Designing a nanobody against a cytoplasmic protein from Pezizomycotina

The target was a cytoplasmic protein from Pezizomycotina, or possibly one domain of it: MSEQESSPNYGRPLTDATLTIRVIKSFEYRTCKNAVLHHLDLTTLTAGELKEKVREHVKTMSGWKVYKNLELDTLKLYTKAQGTKTSNLIINMEDKDDSFVFRDDAKTLAEYGCEHETEISFFNWEAYAAFKANPVEKW

The starting nanobody, numbered sequentially along its chain, was: EVQLVESGGGLVQAGGSLRLSCAASGSISSGSIMGWYRQAPGKQRVVVASISSLGRTIYSNSVKGRFTISRDNAKNTVYLQMNSLKPEDTAVYYCWLLQDITERYWGQGTQVTVSS

Computed backbone of the complex, before any changes:
């Protein structure tokens, strides 16, 4: 008897989850494009593996032309389906000391607490650090 | 379909070295990532090292500076040079290959035993 059948989004196991990767071109202009990845095993997939596969996607797929020269190096939690919220349209700034940044490429996404429908930002650290120092949004 | 064949495990004294190999056969994508996990008795499987087809490497903190991963794309073979081995490195070492983000293959494992 399964209790999880009444919770479709949160009934998906960590071994068969969907993630959204928010690839950020510009913090100031809030320019980003999403890559939605289905059927992931978060218990084996590491932050480093995710970075490599998203970099490959950005460099090879149509629709990503203006993103392909970015130096994408940093993953940071944006939201989960439950638990985390942010009013920042481009990047989650609710953490302290960048605690939402995935600092160890050898850790699995499950070890970082990712779950079905987690959204993760992927961006350049130097650009992010500059934005944090002077967080002026443009349109 | 992909098959992985590991070799190179064995018994070695602390401070010694071993080199593991893993040959992949079958249809291997140009974007594949290959690597090694290890599992000690009664413990969870942990990442050791990985290498992309472009040569980008990742190491766990416990092996940085002692282990070197390398890859021969023409042979679809990954190597793990393990130097300065310690008893805590004793484990079954599993080769793996990530074909695309949802398709991972595992070898049968090779035992590495480091005596003090």
């Amino acid at each position: 008897m399964s209790e999880q059948e009444s919770s479709p989004n949160y009934g998906r196991p960590l071994t068969d989850a969907t993630l959204t990767i928010r690839v950020i071109k510009s913090f100031e202009y809030r320019t980003c494009k999403n890559a939605v990845l289905h059927h992931l095993d978060l218990t084996t997939l590491t932050a480093g593996e995710l970075k490599e596969k998203v970099r490959e996607h950005v460099k090879t797929m149509s629709g990503w032309k203006v993103y392909k020269n970015l130096e994408l190096d940093t993953l940071k939690l944006y939201t989960k389906a439950q638990g985390t919220k942010t009013s920042n349209l481009i990047i989650n700034m609710e953490d302290k000391d960048d605690s939402f940044v995935f600092r160890d490429d050898a850790k699995t996404l499950a070890e970082y607490g990712c779950e079905h429908e987690t959204e993760i930002s992927f961006f350049n650290w130097e650009a992010y650090a500059a934005f944090k120092a002077n967080p002026v949004e443009k349109w | 379909e992909v098959q992985l064949v590991e070799s190179g495990g064995g018994l070695v004294q602390a401070g010694g070295s071993l080199r593991l190999s893993c040959a992949a056969s079958g249809s291997i994508s140009s974007g594949s990532i290959m690597g090694w996990y290890r599992q000690a008795p009664g413990k969870q499987r942990v990442v050791v090292a990985s290498i992309s087809s472009l040569g980008r490497t990742i190491y766990s903190n416990s092996v940085k500076g002692r282990f070197t991963i390398s890859r021969d794309n023409a042979k679809n073979t990954v190597y793990l040079q393990m130097n300065s081995l310690k008893p805590e490195d004793t484990a079954v070492y599993y080769c793996w290959l990530l074909q695309d983000i949802t398709e991972r293959y595992w070898g049968q494992g090779t035992q590495v035993t480091v005596s003090s």

All structures and effects on binding were computed, and none was measured.

Round 1. With the starting nanobody as the template, S52H was made in CDR2, and in the prediction it made little difference. The serine had only grazed E52, on a target helix, whereas histidine lay against that glutamate. There was evidently room for a ring, but the fuller contact brought no clear benefit, and serine stayed.

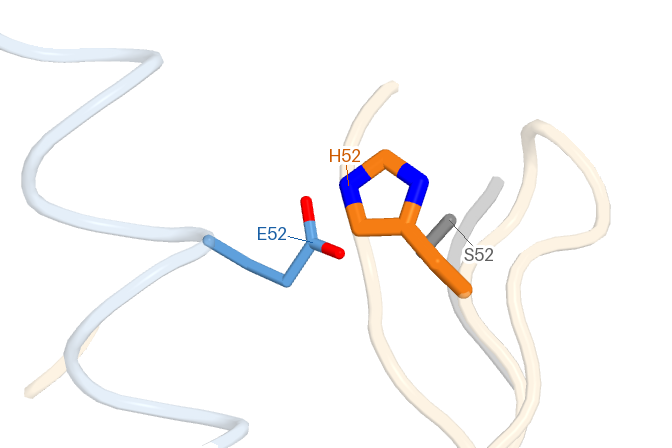
S52H beside target E52, with the old side chain in gray, the new one in orange and the target in blue. Here and below, any dashes link polar atoms that lie close in one sampled model; the text follows the consensus of the predictions, so the two can differ.

Round 2. S52N, at the same position, was predicted to weaken binding sharply. Where serine had brushed target E52, the asparagine variant could not be placed reliably on the target at all. Size was an unlikely cause, since the larger histidine had been tolerated, and the contacts offered no explanation.

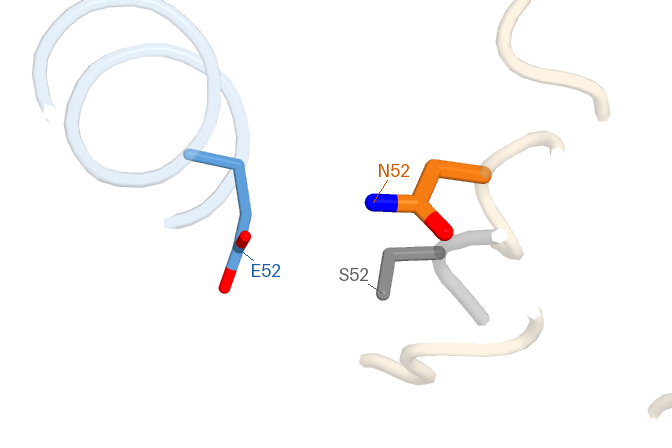
S52N with target E52.

Round 3. Predicted binding by the T102Y variant, altered in CDR3, fell far behind that of the template. The threonine had rested against H39 on a target strand, but with tyrosine no dependable complex emerged. A large aromatic ring may have been too much to fit beside that strand.

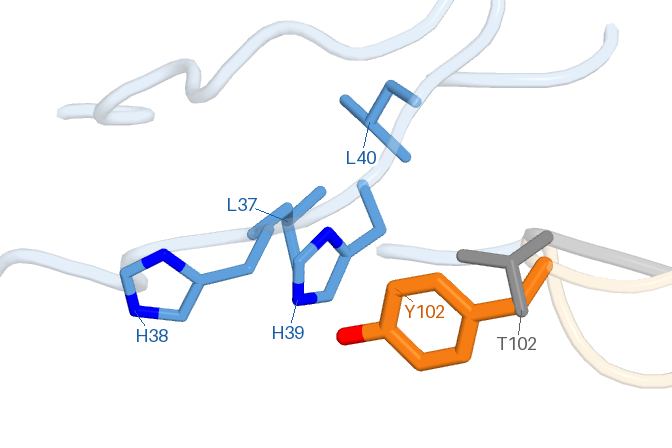
T102Y with target L37, H38, H39 and L40.

Round 4. The I101L mutant looked like a large step backward in the prediction. This CDR3 isoleucine had nestled against target L40, L45 and K53, where a strand, a loop and a helix met. Leucine is equally large and similarly hydrophobic, yet it left the binding mode uncertain. The site therefore seemed sensitive to shape, including where the side chain branched.

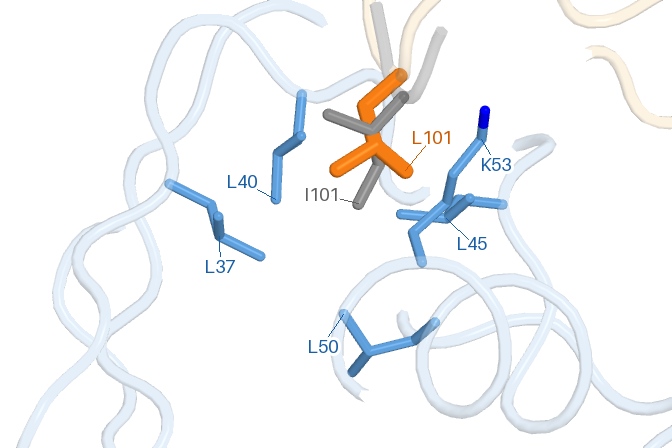
I101L among target L37, L40, L45, L50 and K53.

Round 5. L98Y, also in CDR3, greatly weakened predicted binding. The leucine had lain against target E49 and K53, charged residues whose carbon stems can offer a nonpolar surface. The tyrosine variant found no well-defined position, perhaps because its longer, rigid side chain could not settle into the same space.

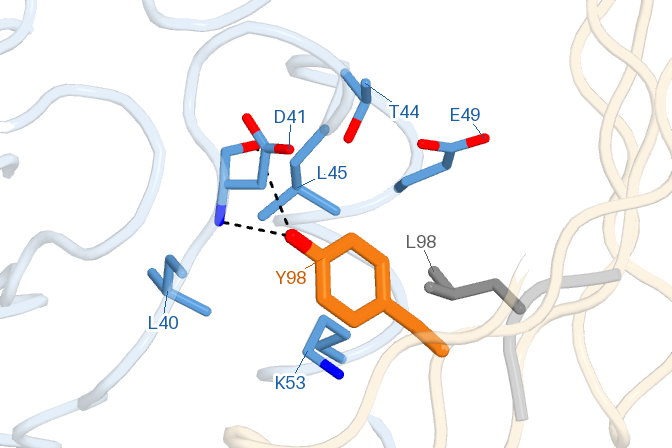
L98Y with target L40, T44, L45, E49 and K53.

Round 6. Modelled binding by the R104F variant trailed the template's by a wide margin. This CDR3 arginine had formed a salt bridge with target E49, leaned against target T44 and donated a hydrogen bond to the T44 backbone. Phenylalanine can supply neither the charge nor that hydrogen bond, which probably explained why no convincing complex was obtained.

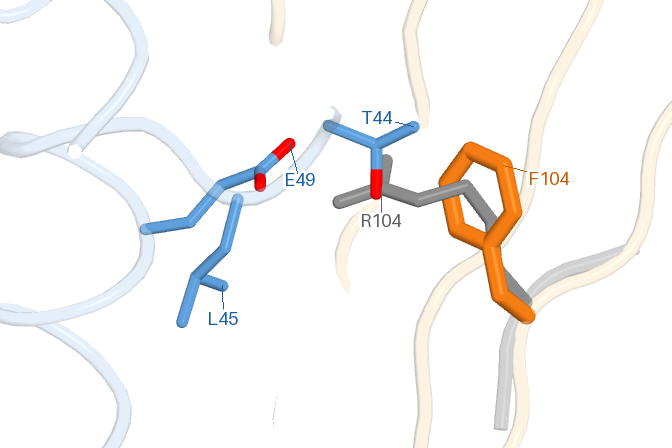
R104F laid onto the template's pose, with target T44, L45 and E49.

Round 7. The R56W mutant, altered in CDR2, appeared far poorer in the calculations. The arginine had lain along target E52 and formed a salt bridge with it, although it also stood near the like charge of target R55. Tryptophan removed both the attraction and the repulsion, and the docking became unreliable. The salt bridge was apparently worth more than the repulsion cost.

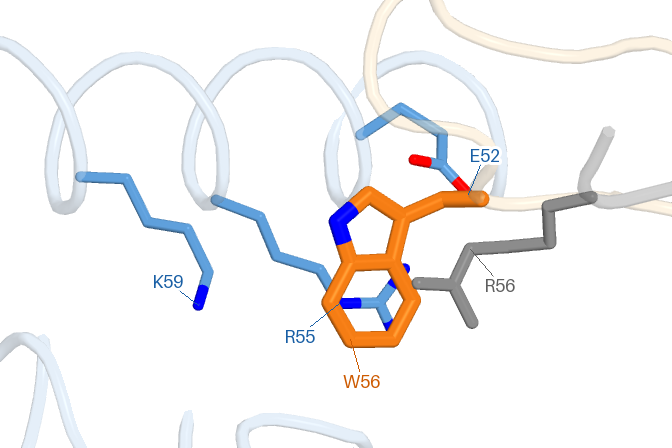
R56W with target E52, R55 and K59.

Round 8. G31E, in CDR1, was predicted to weaken binding. The glycine had hydrogen-bonded through its backbone to target K53, while the glutamate variant gave no trustworthy arrangement. Although a glutamate might have paired with that lysine, it also brought negative charge close to target E56, a possible source of the loss.

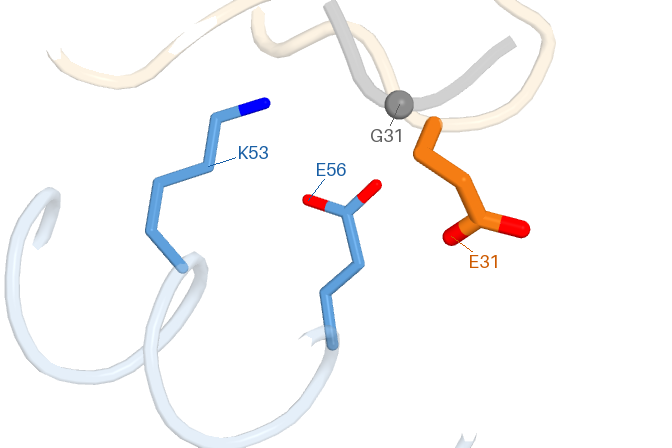
G31E with target K53 and E56.

Round 9. Computed binding by the R56Y variant fell well short of the template's. As with tryptophan, an aromatic ring replaced the charge that had paired with target E52, and the model could not settle on a complex. Tyrosine's hydroxyl was seemingly no substitute, strengthening the inference that this position needed a positive charge.

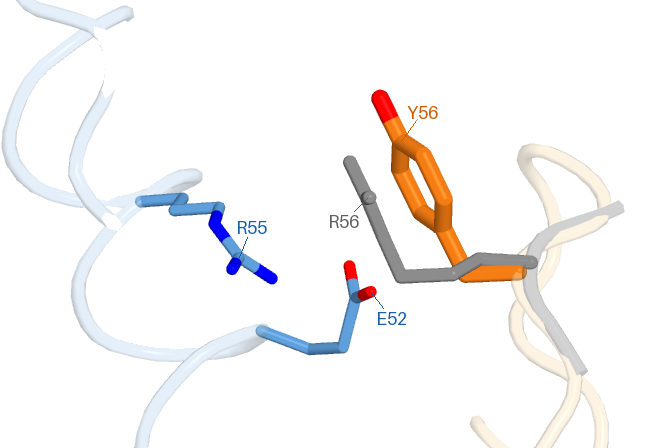
R56Y laid onto the template's pose, with target E52 and R55.

Round 10. The I58V mutant, altered in CDR2, looked like an improvement in the prediction. Isoleucine had touched G48 on the target helix as well as D105 and A106 in a target loop. Valine, one carbon smaller, kept the loop contacts and gave up G48. The slimmer side chain may have let the surfaces meet more comfortably, though the contacts alone did not account for the gain. This variant became the template.

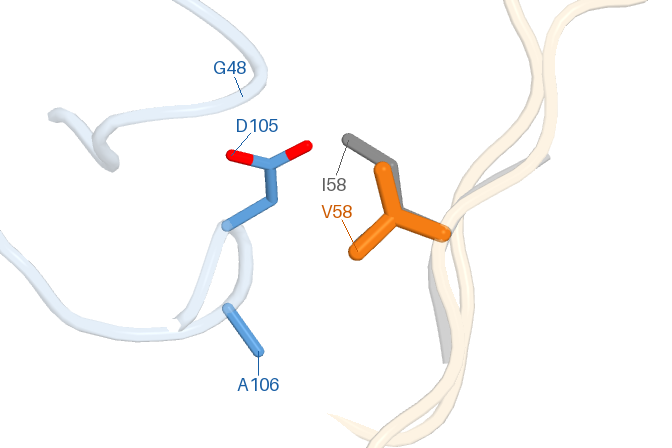
I58V with target G48, D105 and A106.

Round 11. R104N was predicted to weaken binding severely. In the new template, the arginine's only steady interaction was its salt bridge with target E49, and with asparagine the nanobody had no secure placement. A short polar residue had now fared as poorly as an aromatic one, suggesting that arginine's charge and reach were what counted.

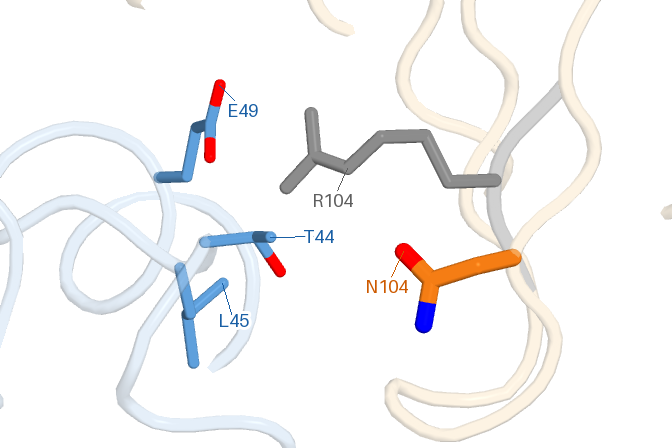
R104N with target T44, L45 and E49.

Round 12. Predicted binding by the Q99G variant, altered in CDR3, resembled that of the template. Glutamine had bonded to target K53 through its backbone, and glycine did the same, so the side chain appeared dispensable. Binder R104 also recovered its hydrogen bond to the backbone of target T44, without a clear overall gain. The change was not kept.

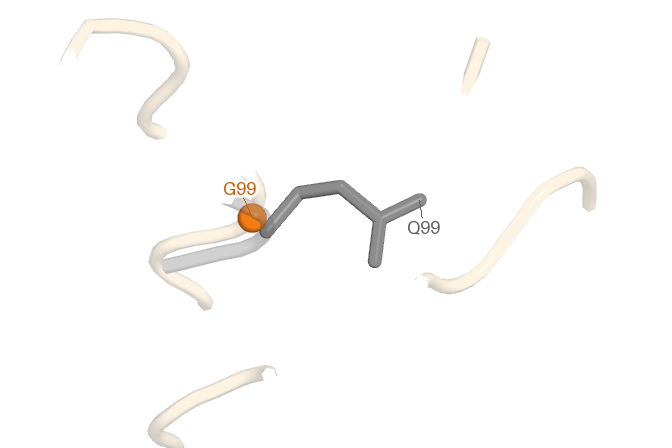
Q99G, with no target residue close enough to be drawn.

Round 13. The I101P mutant was, by computation, a major setback. Isoleucine's contacts with target L40, L45 and K53 gave way to an ill-defined complex. Proline has less reach and constrains the backbone, so it may have both underfilled the site and distorted CDR3. Together with the leucine result, this pointed to a close requirement for isoleucine's shape.

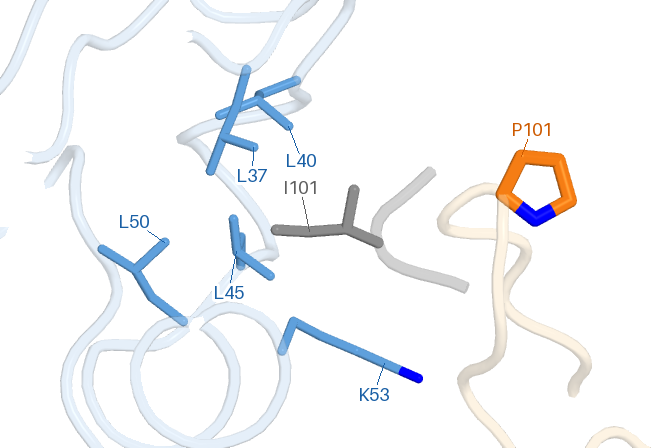
I101P laid onto the template's pose, with target L37, L40, L45, L50 and K53.

Round 14. T102M markedly weakened modelled binding. Threonine had sat against target H39, whereas the methionine variant lacked a credible bound arrangement. Methionine is flexible and tyrosine is rigid, but both extend well beyond threonine, so length may have been their shared problem.

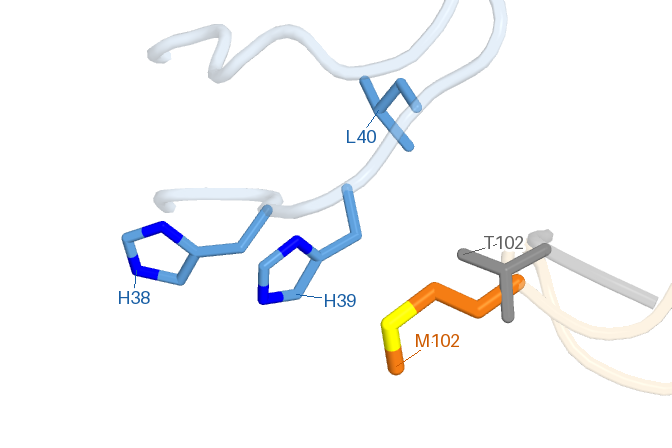
T102M with target H38, H39 and L40.

Round 15. Predicted binding by the T102N variant surpassed that of the template. Asparagine preserved threonine's contact with target H39 and added a hydrogen bond to the backbone of target H38. Binder R104 also regained its bond to the backbone of target T44. A compact polar residue seemed to suit the exposed backbone of this strand in a way the longer ones had not. T102N joined I58V in the template.

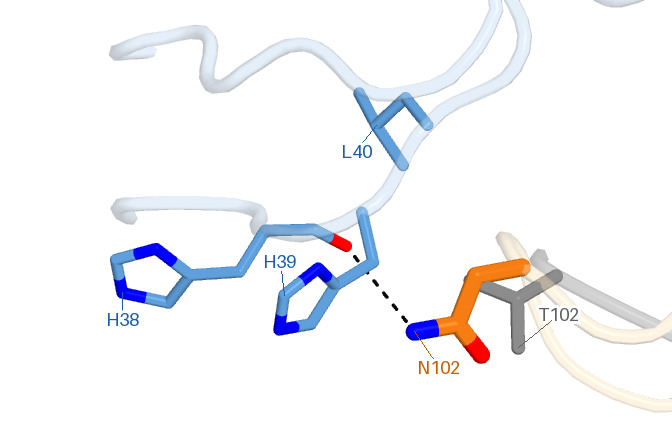
T102N with target H38, H39 and L40.

Round 16. The W96Y mutant, altered in CDR3, came out ahead in the prediction. Tryptophan had simply rested against target E49, while tyrosine kept that contact and also hydrogen-bonded to the glutamate. In the binder's framework, Y37 recovered a hydrogen bond to the backbone of target T44. The gain plausibly came from combining an aromatic surface with a hydroxyl well placed for the carboxylate. W96Y was added to the template.

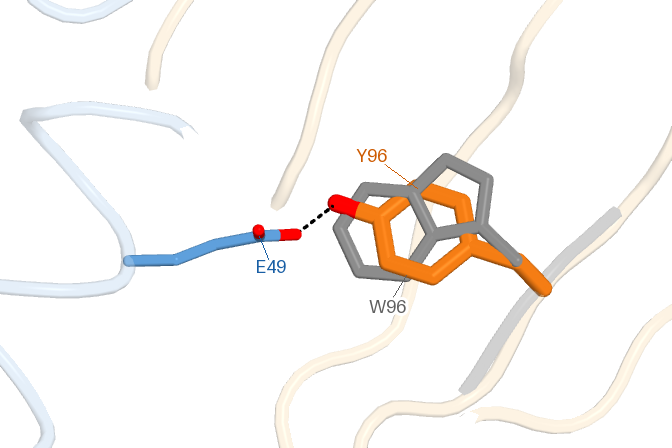
W96Y with target E49.

Round 17. G31K left predicted binding essentially unchanged. Lysine retained glycine's backbone hydrogen bond to target K53 and additionally lay against target E56, though without a salt bridge. A long side chain could thus be accommodated, which suggested that the earlier glutamate had suffered from its charge. With no clear gain, glycine remained.

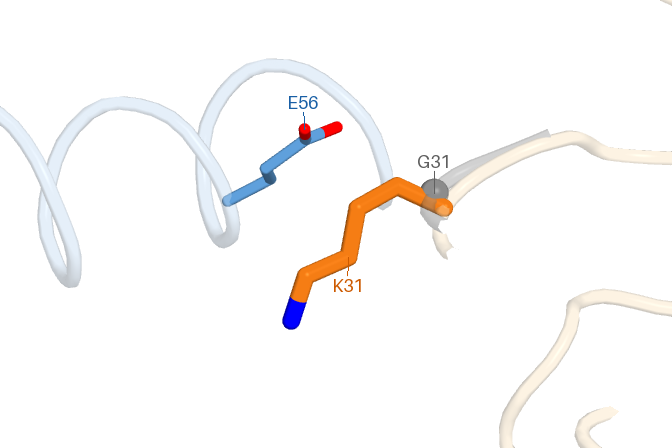
G31K with target E56.

Round 18. Computed binding by the L54E variant, altered in CDR2, was about level with the template's. Leucine had made no lasting contact with the target, while glutamate formed a salt bridge with target K59. An ion pair at the edge of an interface often gains little over contact with water, which may have been the case here. The change was not adopted.

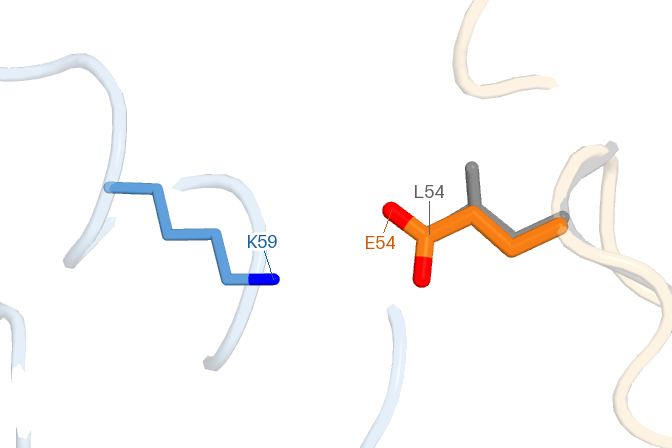
L54E with target K59.

The best design carried I58V, W96Y and T102N. Its predicted binding was far better than that of the starting nanobody, and its interface was modelled with confidence. Its sequence was: EVQLVESGGGLVQAGGSLRLSCAASGSISSGSIMGWYRQAPGKQRVVVASISSLGRTVYSNSVKGRFTISRDNAKNTVYLQMNSLKPEDTAVYYCYLLQDINERYWGQGTQVTVSS

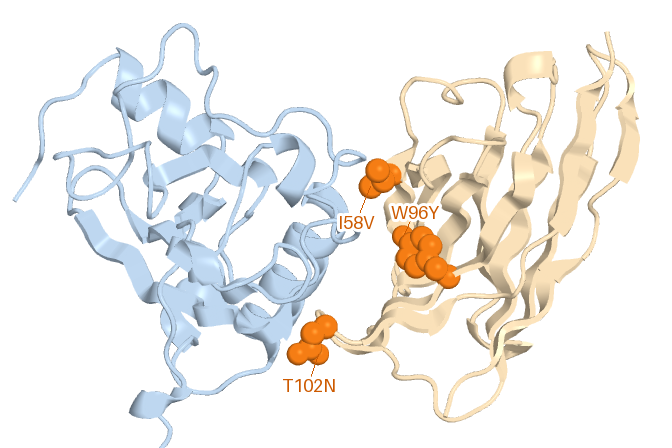
The final complex, with the target in pale blue, the binder in pale orange and the side chains that differ from the start as orange spheres.

The predictions favored a binder that met the target helix with complementary charge and closely fitted side chains. Target E49 was best served by a salt bridge from binder R104 and by the ring and hydroxyl of binder Y96. Target E52 paired with binder R56, despite the nearby target R55. Binder I101 fitted against target L40, L45 and K53, while binder I33 and L98 supplied further nonpolar contact along the helix. Against target D105 and A106, the smaller valine was preferred at binder position 58.

Backbone hydrogen bonds completed the modelled interface. The target backbone was engaged at H38 by the compact, polar binder N102, and at T44 by binder Y37 and R104. Target K53 bonded to the binder's backbone at positions 31 and 99, where more than one side chain was acceptable.

On the binder, the predictions argued against replacing either R56 or R104 with uncharged residues, reshaping I101, or placing tyrosine at 98, long side chains at 102, glutamate at 31 or asparagine at 52. Extra contacts from positions 31, 52 and 54 brought no clear predicted benefit. The favored changes were modest ones that trimmed a side chain or added a hydrogen bond at an existing contact.